# Substitutions in a nanobody against phosphopantetheine adenylyltransferase

Target, bacterial phosphopantetheine adenylyltransferase: MGKRVVYPGTFDPPHYGHLDIVKRSARIFDEVVVAVAKKPRKFLLFDAEERVKMFEKMVEDIPNVEVKMFDCLLVDFMKREGINVIVRGVRLFTDFEYELQIALTNYKLAGVETVFMMPSQEYIHISSTIVRDVASYCGDLDNMVHPYVKQKLREKFNCGS

Starting nanobody, numbered sequentially along the chain: QVQLQESGGGLVQAGGSLRLSCAASGRTFSIVEMGWFRQAPGKEREFVAAIILLSGFTYDADSVKGRFAISRDNAKNTVYLQMNSLKPEDTAVYYCAATDGYLNGDDDPGEPYWGQGTQVTVSS

The predicted pose of the binder on its target:
């Protein structure tokens, strides 16, 4: 297809639901750029450099994926990168309604298209919020996150080992 | 469906203390994380401190580490920010924020719920 796409997010931390979307996008599109937001208006457990590194570890075996950071409007980042397509994951109807409003706004501002993907049933229940909650109890993360991400979470929460 | 009400801001001398409160009301059963952001004039809103409500784990920005402490009133959905050893650079509007574990989260649509903000002014 000759298309580069962007998968934007905070990824604090990245998890298997994110990886699922990236893997599926990498099969459909020629290149996938994972764009890590530097300063989103959300609670941040990890800084942007840490989140980039974690995602890079998750995707290191996928040759047509790269991970970048941005600290501007997504559409301005996309213009600089020459990317016209956004990929977003959608889990719920309320998610879709919000995502649709954002997609229409981005189309109006810059003429970019948005492709929505639903995570597979194996991963639809995973969110970074749930991952942080489980990790704060030093709970079992093996089915939620990459081993490198698990290590960083256990260090952050002082979980020993 | 969640409302956040901040209180406790005001004017204080450098080296002094203030305690901010944020009470959540509405559909609060799904809130998983609460905390504080601040915004100084001409600057972007920045993270200050957060608490994961069930575990009680807290984390904070380096700029306030050792000086600010977040805590919670269990079962009442109220969080507190104890601010000690205040400096003029802590002057900002402080905003309470809350994350809904069902609808809000990293990379889910939607922002956290926000309060209206409370002004903290630290004079030298």
């Amino acid at each position: 297809m000759g298309k580069r796409v962007v998968y934007p997010g905070t990824f604090d931390p990245p998890h298997y639901g994110h990886l699922d979307i990236v893997k599926r996008s990498a099969r459909i599109f020629d290149e996938v750029v994972v764009a890590v937001a530097k300063k989103p208006r959300k609670f941040l457990l990890f800084d942007a450099e840490e989140r980039v590194k974690m995602f890079e570890k998750m995707v290191e075996d996928i040759p047509n994926v790269e991970v970048k950071m941005f600290d501007c409007l997504l559409v301005d980042f996309m213009k600089r990168e020459g990317i016209n397509v956004i990929v977003r994951g959608v889990r719920l109807f309320t998610d879709f309604e919000y995502e649709l409003q954002i997609a229409l706004t981005n189309y109006k501002l810059a003429g970019v298209e948005t492709v929505f993907m639903m995570p597979s049933q194996e991963y639809i229940h995973i969110s970074s919020t749930i991952v942080r909650d489980v990790a704060s109890y030093c709970g079992d993360l093996d089915n939620m996150v990459h081993p490198y991400v698990k290590q960083k979470l256990r260090e952050k929460f002082n979980c020993g080992s | 469906q969640v409302q956040l009400q901040e209180s406790g801001g005001g004017l204080v001398q450098a080296g002094g203390s203030l305690r901010l409160s944020c009470a959540a009301s509405g559909r609060t059963f799904s809130i998983v994380e609460m905390g504080w952001f601040r915004q100084a004039p001409g600057k972007e809103r920045e993270f200050v401190a957060a608490i994961i409500l069930l575990s009680g784990f807290t984390y904070d920005a380096d700029s306030v580490k050792g000086r600010f402490a977040i805590s919670r009133d269990n079962a009442k959905n109220t969080v507190y920010l104890q601010m000690n050893s205040l400096k003029p650079e802590d002057t900002a509007v402080y905003y309470c924020a809350a994350t809904d574990g069902y609808l809000n989260g990293d990379d889910d649509p939607g922002e956290p719920y926000w309060g209206q903000g409370t002004q903290v002014t630290v004079s030298s």

Nothing here was measured: all structures and effects on binding are computed predictions.

1. With M34R/A97V, the binder was predicted to hold the target less firmly than the starting design did. Its Ala97, in CDR3, had rested against the target's Phe43, which Met34 in CDR1 only grazed. The variant could not be docked with confidence, so its contacts are unknown. A new charge or a branched side chain may have crowded the space around the phenyl ring. The starting design remained the lead.

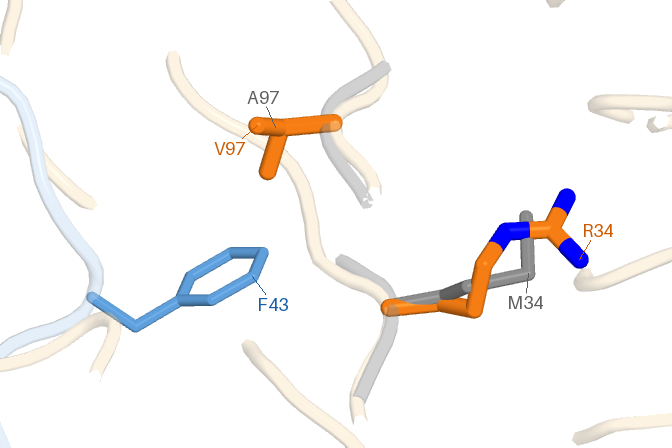
M34R/A97V near the target's Phe43, overlaid on the earlier pose, with old side chains gray, new ones orange and target residues blue. Dashes in these pictures mark polar contacts in a single prediction; a bond that most other predictions lack is treated as absent in the text.

2. The L54D/G110S variant was expected to bind more strongly than the current lead. In CDR2, Asp54 kept the leucine's packing and backbone hydrogen bond with the target's Tyr137, although it brought a negative charge near the target's Asp133. In CDR3, Ser110 settled against the target's Tyr98, which glycine had hardly reached. The binder's Val32, Ile52 and Tyr59 also gained contacts with the target's Asp133, Arg132 and Phe43, respectively. This broader packing may have outweighed the repulsion, and both substitutions were carried forward.

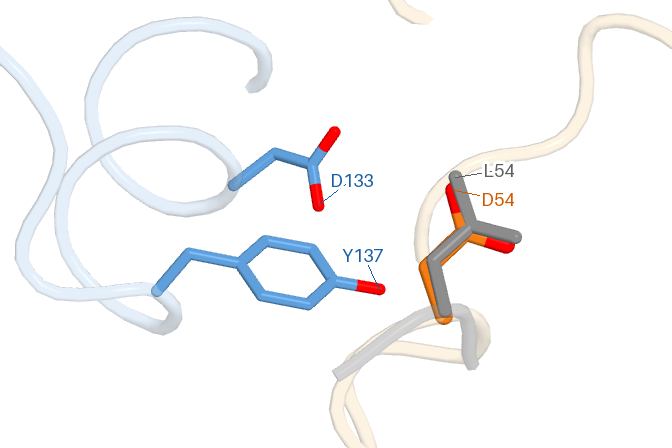
L54D beside the target's Asp133 and Tyr137.

3. Y102N/E111Y/P112D was flagged for a large predicted loss of affinity. The three original CDR3 residues had only brushed the target, at Arg91, Tyr98 and Arg41 in turn, and no reliable pose emerged for the variant. Such faint contacts do not explain the loss, though removing a proline and an aromatic ring could have altered the loop's shape. The lead was unchanged.

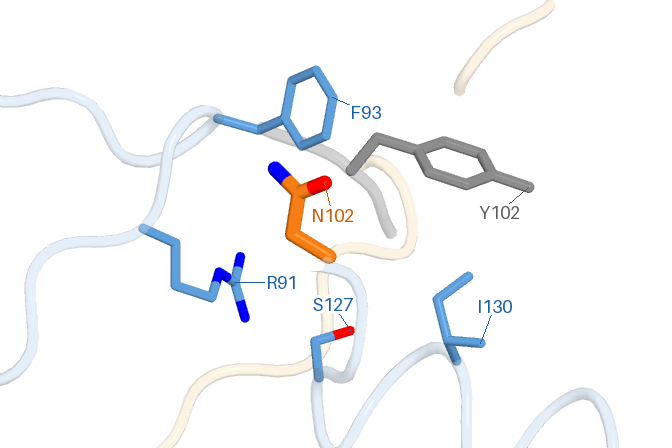
Y102N, overlaid on the earlier pose, near the target's Arg91, Phe93, Ser127 and Ile130.

4. The F57V/A97V/Y102W variant seemed, in the model, to bind far less strongly than the current lead. The binder's Phe57, in CDR2, had lain against the target's Phe157, and valine offers neither the same reach nor an aromatic face. The other substitutions added bulk at position 97, next to the target's Phe43, and at the peripheral position 102. With no dependable pose, the causes could not be separated, and the design was set aside.

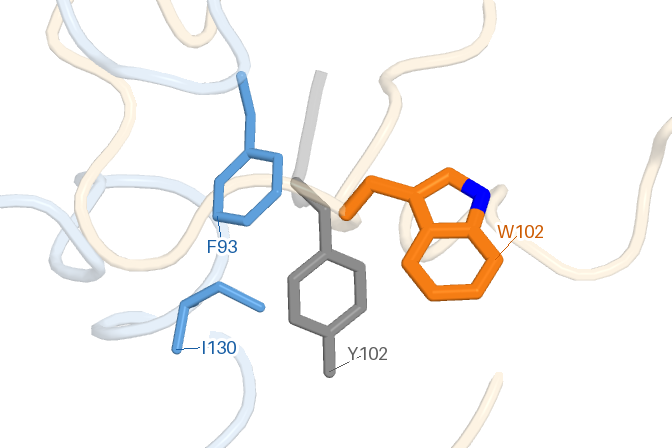
Y102W, overlaid on the earlier pose, near the target's Phe93 and Ile130.

5. For D54V/F57L/N104D, the computed verdict was a severely impaired binder. In the lead, Asp54 and Phe57 had met the target's Tyr137 and Phe157, while Asn104 in CDR3 had no stable partner. The variant's placement was uncertain. Valine removed a like-charge pairing with the target's Asp133, but any benefit was evidently outweighed, perhaps by the loss of the ring at position 57. None of the substitutions was kept.

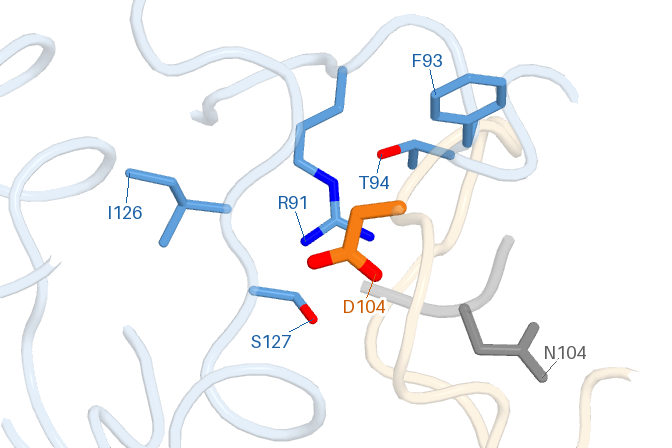
N104D, overlaid on the earlier pose, near the target's Arg91, Phe93, Thr94, Ile126 and Ser127.

6. With Y59F/Y102F, the modelled hold on the target was much weaker than the current lead's. Each substitution removed only a hydroxyl group. The binder's Tyr59, in CDR2, had covered the target's Phe43, Leu44 and Leu45, and Tyr102 had just skimmed the target's Arg91. Neither had shown a hydrogen bond to the target, and the variant yielded no trustworthy pose, so the contacts leave this loss unexplained. Both tyrosines stayed.

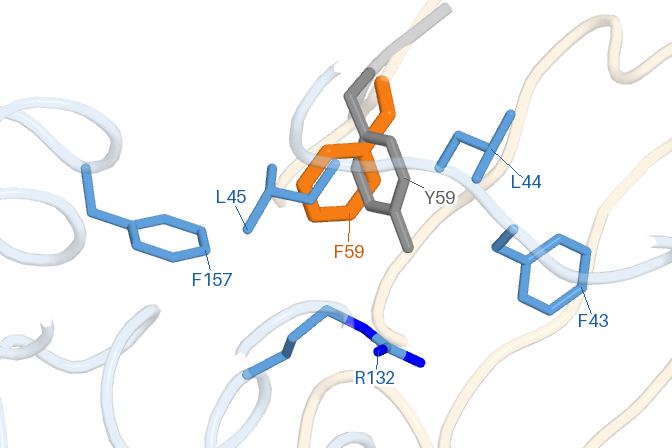
Y59F, overlaid on the earlier pose, among the target's Phe43, Leu44, Leu45, Arg132 and Phe157.

7. The N104I/D106S variant was predicted to bind more weakly than the current lead. The binder's Asp106, in CDR3, had hydrogen-bonded to both side chain and backbone of the target's Ser128, and through its own backbone to the target's Lys42. Serine is shorter and uncharged, and may have been unable to maintain that network, while isoleucine put a hydrophobic group where Asn104 had made no lasting contact. No convincing complex was obtained, and the lead stood.

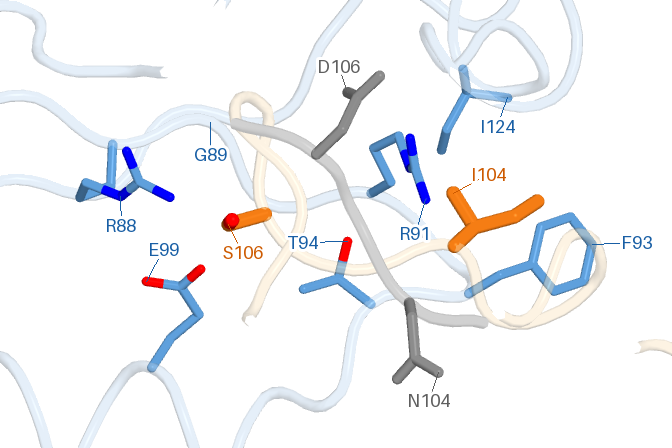
N104I/D106S, overlaid on the earlier pose, near the target's Arg88, Gly89, Arg91, Phe93 and Glu99.

8. A97E/T99G/D106Y drew a flag for a steep fall in predicted affinity. The binder's Ala97 and Thr99 had both bordered the target's Phe43. Glutamate introduced a charge at this nonpolar contact, glycine removed a side chain from it, and tyrosine replaced the carboxylate that had engaged the target's Ser128. Any of these could have been costly, but the variant's pose was too uncertain to tell. It was dropped.

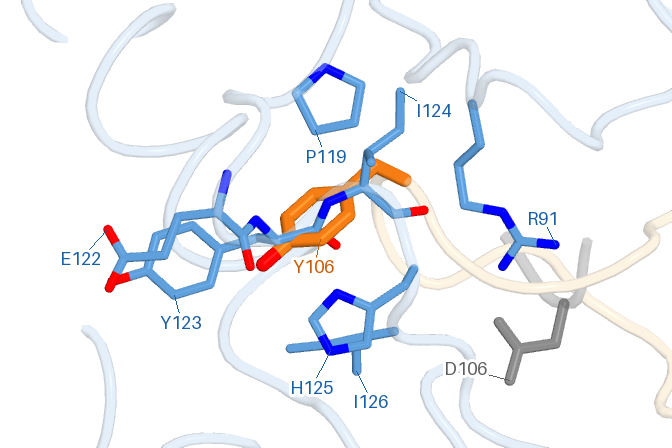
D106Y, overlaid on the earlier pose, near the target's Arg91, Pro119, Tyr123, Ile124 and Ile126.

9. The E33F/S110I variant appeared, by prediction, to bind much less strongly than the current lead. The binder's Glu33, in CDR1, had both flanked the target's Phe43 and formed a salt bridge with the target's Arg132, a bridge that phenylalanine cannot make. Isoleucine also enlarged the small residue beside the target's Tyr98. The lost ion pair is a plausible cause, although no reliable pose was available to support it. The lead was retained.

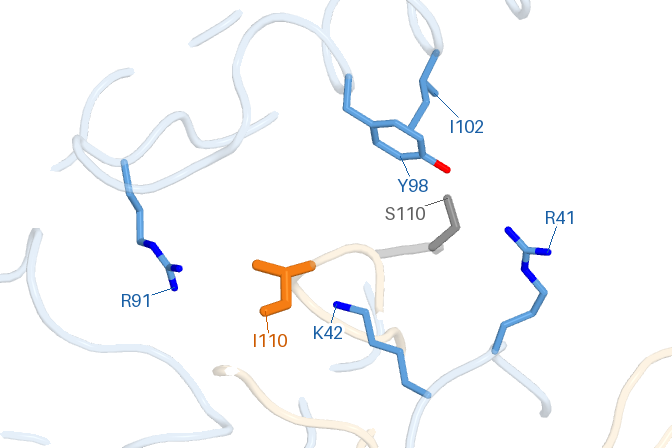
S110I, overlaid on the earlier pose, near the target's Arg41, Lys42, Arg91, Tyr98 and Ile102.

10. For V32T/D54L/L103Y, the computed verdict was an improved binder. The pose shifted, and Tyr103 in CDR3 lay against the target's Thr129, whereas leucine had only grazed the target's Arg91, Thr94 and Asp95. Thr32 in CDR1 gave up valine's contacts with the target's Thr129 and Asp133. Leu54 stayed against the target's Tyr137, shedding both the backbone hydrogen bond and the like-charge pairing. The binder's Asn104 and Asp106 reached the target's Tyr98 and Tyr7, respectively, while its Phe47 and Ile52 lost some packing. The gain may have come from the rearrangement as a whole, and all three substitutions entered the lead.

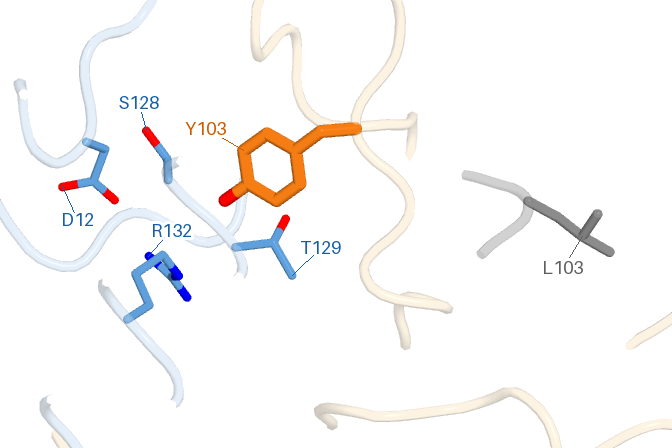
L103Y near the target's Asp12, Ser128, Thr129 and Arg132, with the old binder overlaid on the new pose.

11. With Y103L/N104D, the binder was expected to grip the target less firmly than the current lead. The pose moved again, and Leu103 exchanged tyrosine's contact with the target's Thr129 for glancing ones with the target's Leu92 and Asp95. Asp104 left the target's Tyr98 and made a backbone hydrogen bond to the target's Arg91, but its charge lay near the target's Asp95. The binder's Asp106 also lost its bonds to the target's Tyr7 and Gly89. These costs apparently exceeded the packing regained by the binder's Thr32 and Phe47, and the design was not kept.

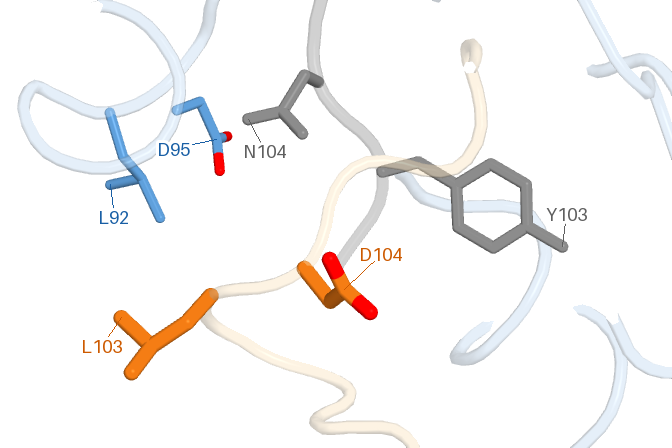
Y103L/N104D near the target's Leu92 and Asp95, with the old binder overlaid on the new pose.

12. The D106Y/D107S variant was predicted to bind far more weakly than the current lead. The binder's Asp107 had hydrogen-bonded to the target's His15, His18 and Ser128, and Asp106 to the target's Tyr7 and Gly89. In a shifted pose, Tyr106 spread across the target's His15, Ile21, Pro119, Tyr123 and Ile124 and made new hydrogen bonds, while Ser107 sat by the target's Arg88 and Gly89. Extensive contact thus did not compensate, possibly because this histidine- and arginine-bearing pocket prefers a carboxylate. Both aspartates stayed.

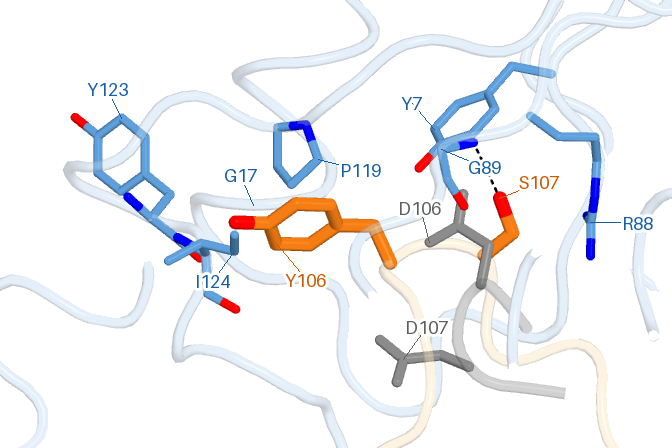
D106Y/D107S among the target's Tyr7, Gly17, Arg88, Gly89, Pro119, Tyr123 and Ile124.

13. N104D/E111Q was flagged for a predicted gain in affinity. The pose shifted, and this time Asp104 hydrogen-bonded to the side chain and backbone of the target's Thr129. Gln111 gave up glutamate's salt bridge with the target's Lys42, but nestled against Lys42 and Phe43 and hydrogen-bonded to the target's backbone at Arg41 and Phe43. A glutamine amide can donate hydrogen bonds as well as accept them, which may suit this loop. The binder's Phe47 and Ile52 also recovered packing. Having appeared in two weaker designs, N104D seemed to depend on its context. Both substitutions were carried forward.

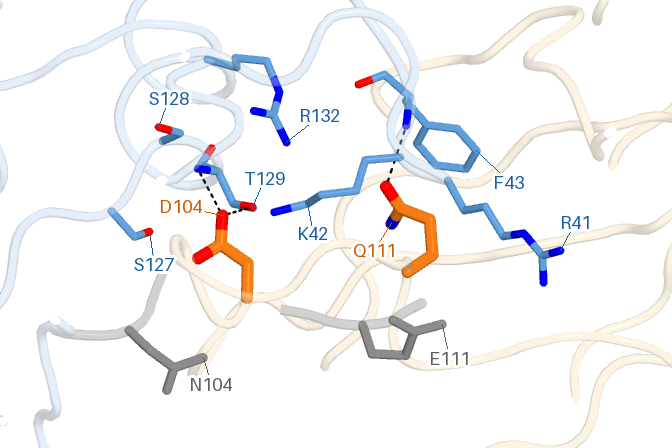
N104D/E111Q near the target's Arg41, Lys42, Phe43, Ser128 and Thr129, with the old binder overlaid on the new pose.

14. The T32I/L54D variant seemed, in the model, to bind more strongly than the current lead. Ile32 fitted against the target's Thr129 and Asp133, where threonine had only skimmed Thr129. Asp54 remained against the target's Tyr137, without the backbone hydrogen bond that leucine had made in this pose. Better filling by the larger isoleucine is the readier explanation, though it was not tested alone. The pair became part of the lead.

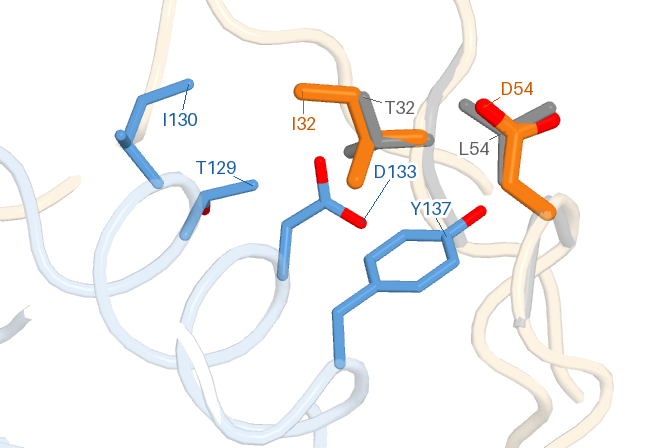
T32I/L54D beside the target's Thr129, Ile130, Asp133 and Tyr137.

15. For G35K/D106N/Q111F, the computed verdict was a greatly impaired binder. By now the binder's Asp106 hydrogen-bonded to the target's His15, His18 and Ser128, and asparagine kept its shape without its charge. Lysine put a long, charged chain where Gly35 in CDR1 had just reached the target's Phe43, and phenylalanine removed the amide of Gln111 from the same target loop. The variant could not be placed reliably, so the loss could not be apportioned. The lead was unchanged.

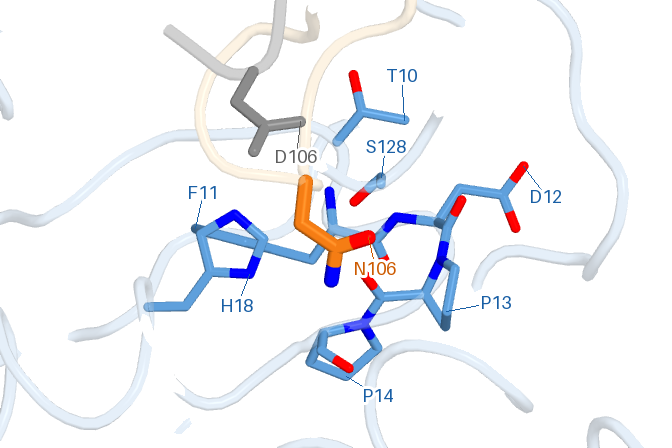
D106N, overlaid on the earlier pose, near the target's Thr10, Phe11, Asp12, His18 and Ser128.

The best design overall was design 14, which differed from the start by V32I/L54D/L103Y/N104D/G110S/E111Q. It had a confidently modelled interface and was predicted to bind far better than the starting nanobody.

Final sequence: QVQLQESGGGLVQAGGSLRLSCAASGRTFSIIEMGWFRQAPGKEREFVAAIILDSGFTYDADSVKGRFAISRDNAKNTVYLQMNSLKPEDTAVYYCAATDGYYDGDDDPSQPYWGQGTQVTVSS

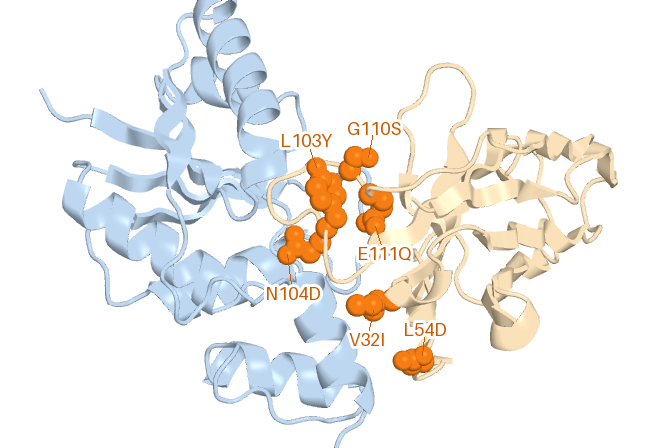
The final complex, with the target pale blue, the binder pale orange and the side chains that differ from the start shown as orange spheres.

The predictions favored a binder that enclosed the target's Phe43, using aromatic residues at 37, 47 and 59, small ones at 50, 97 and 99, and glutamine at 111 to follow the target's backbone. Along the target's helix from Thr129 to Tyr137, they favored isoleucines at binder positions 32 and 52, Glu33 paired with the target's Arg132, and Ser55 bonded to the target's Ser136. The binder's Phe57 supplied a ring against the target's Phe157, while position 54 accepted leucine or aspartate.

In the polar pocket, the predictions favored an acidic CDR3, with Asp106 at the target's His15, His18 and Ser128, Asp107 against the target's Arg88 and Gly89, and Asp108 forming a salt bridge with that arginine. The binder's Tyr103, Asp104 and Ser110 arrived in improved designs, but their contacts varied with the pose. The predictions disfavored designs that added bulk or charge at binder positions 34, 35 or 97, or that replaced Glu33, Phe57, Tyr59, Tyr102, Asp106 or Asp107. Since every design combined substitutions, these preferences remain inferences about individual positions.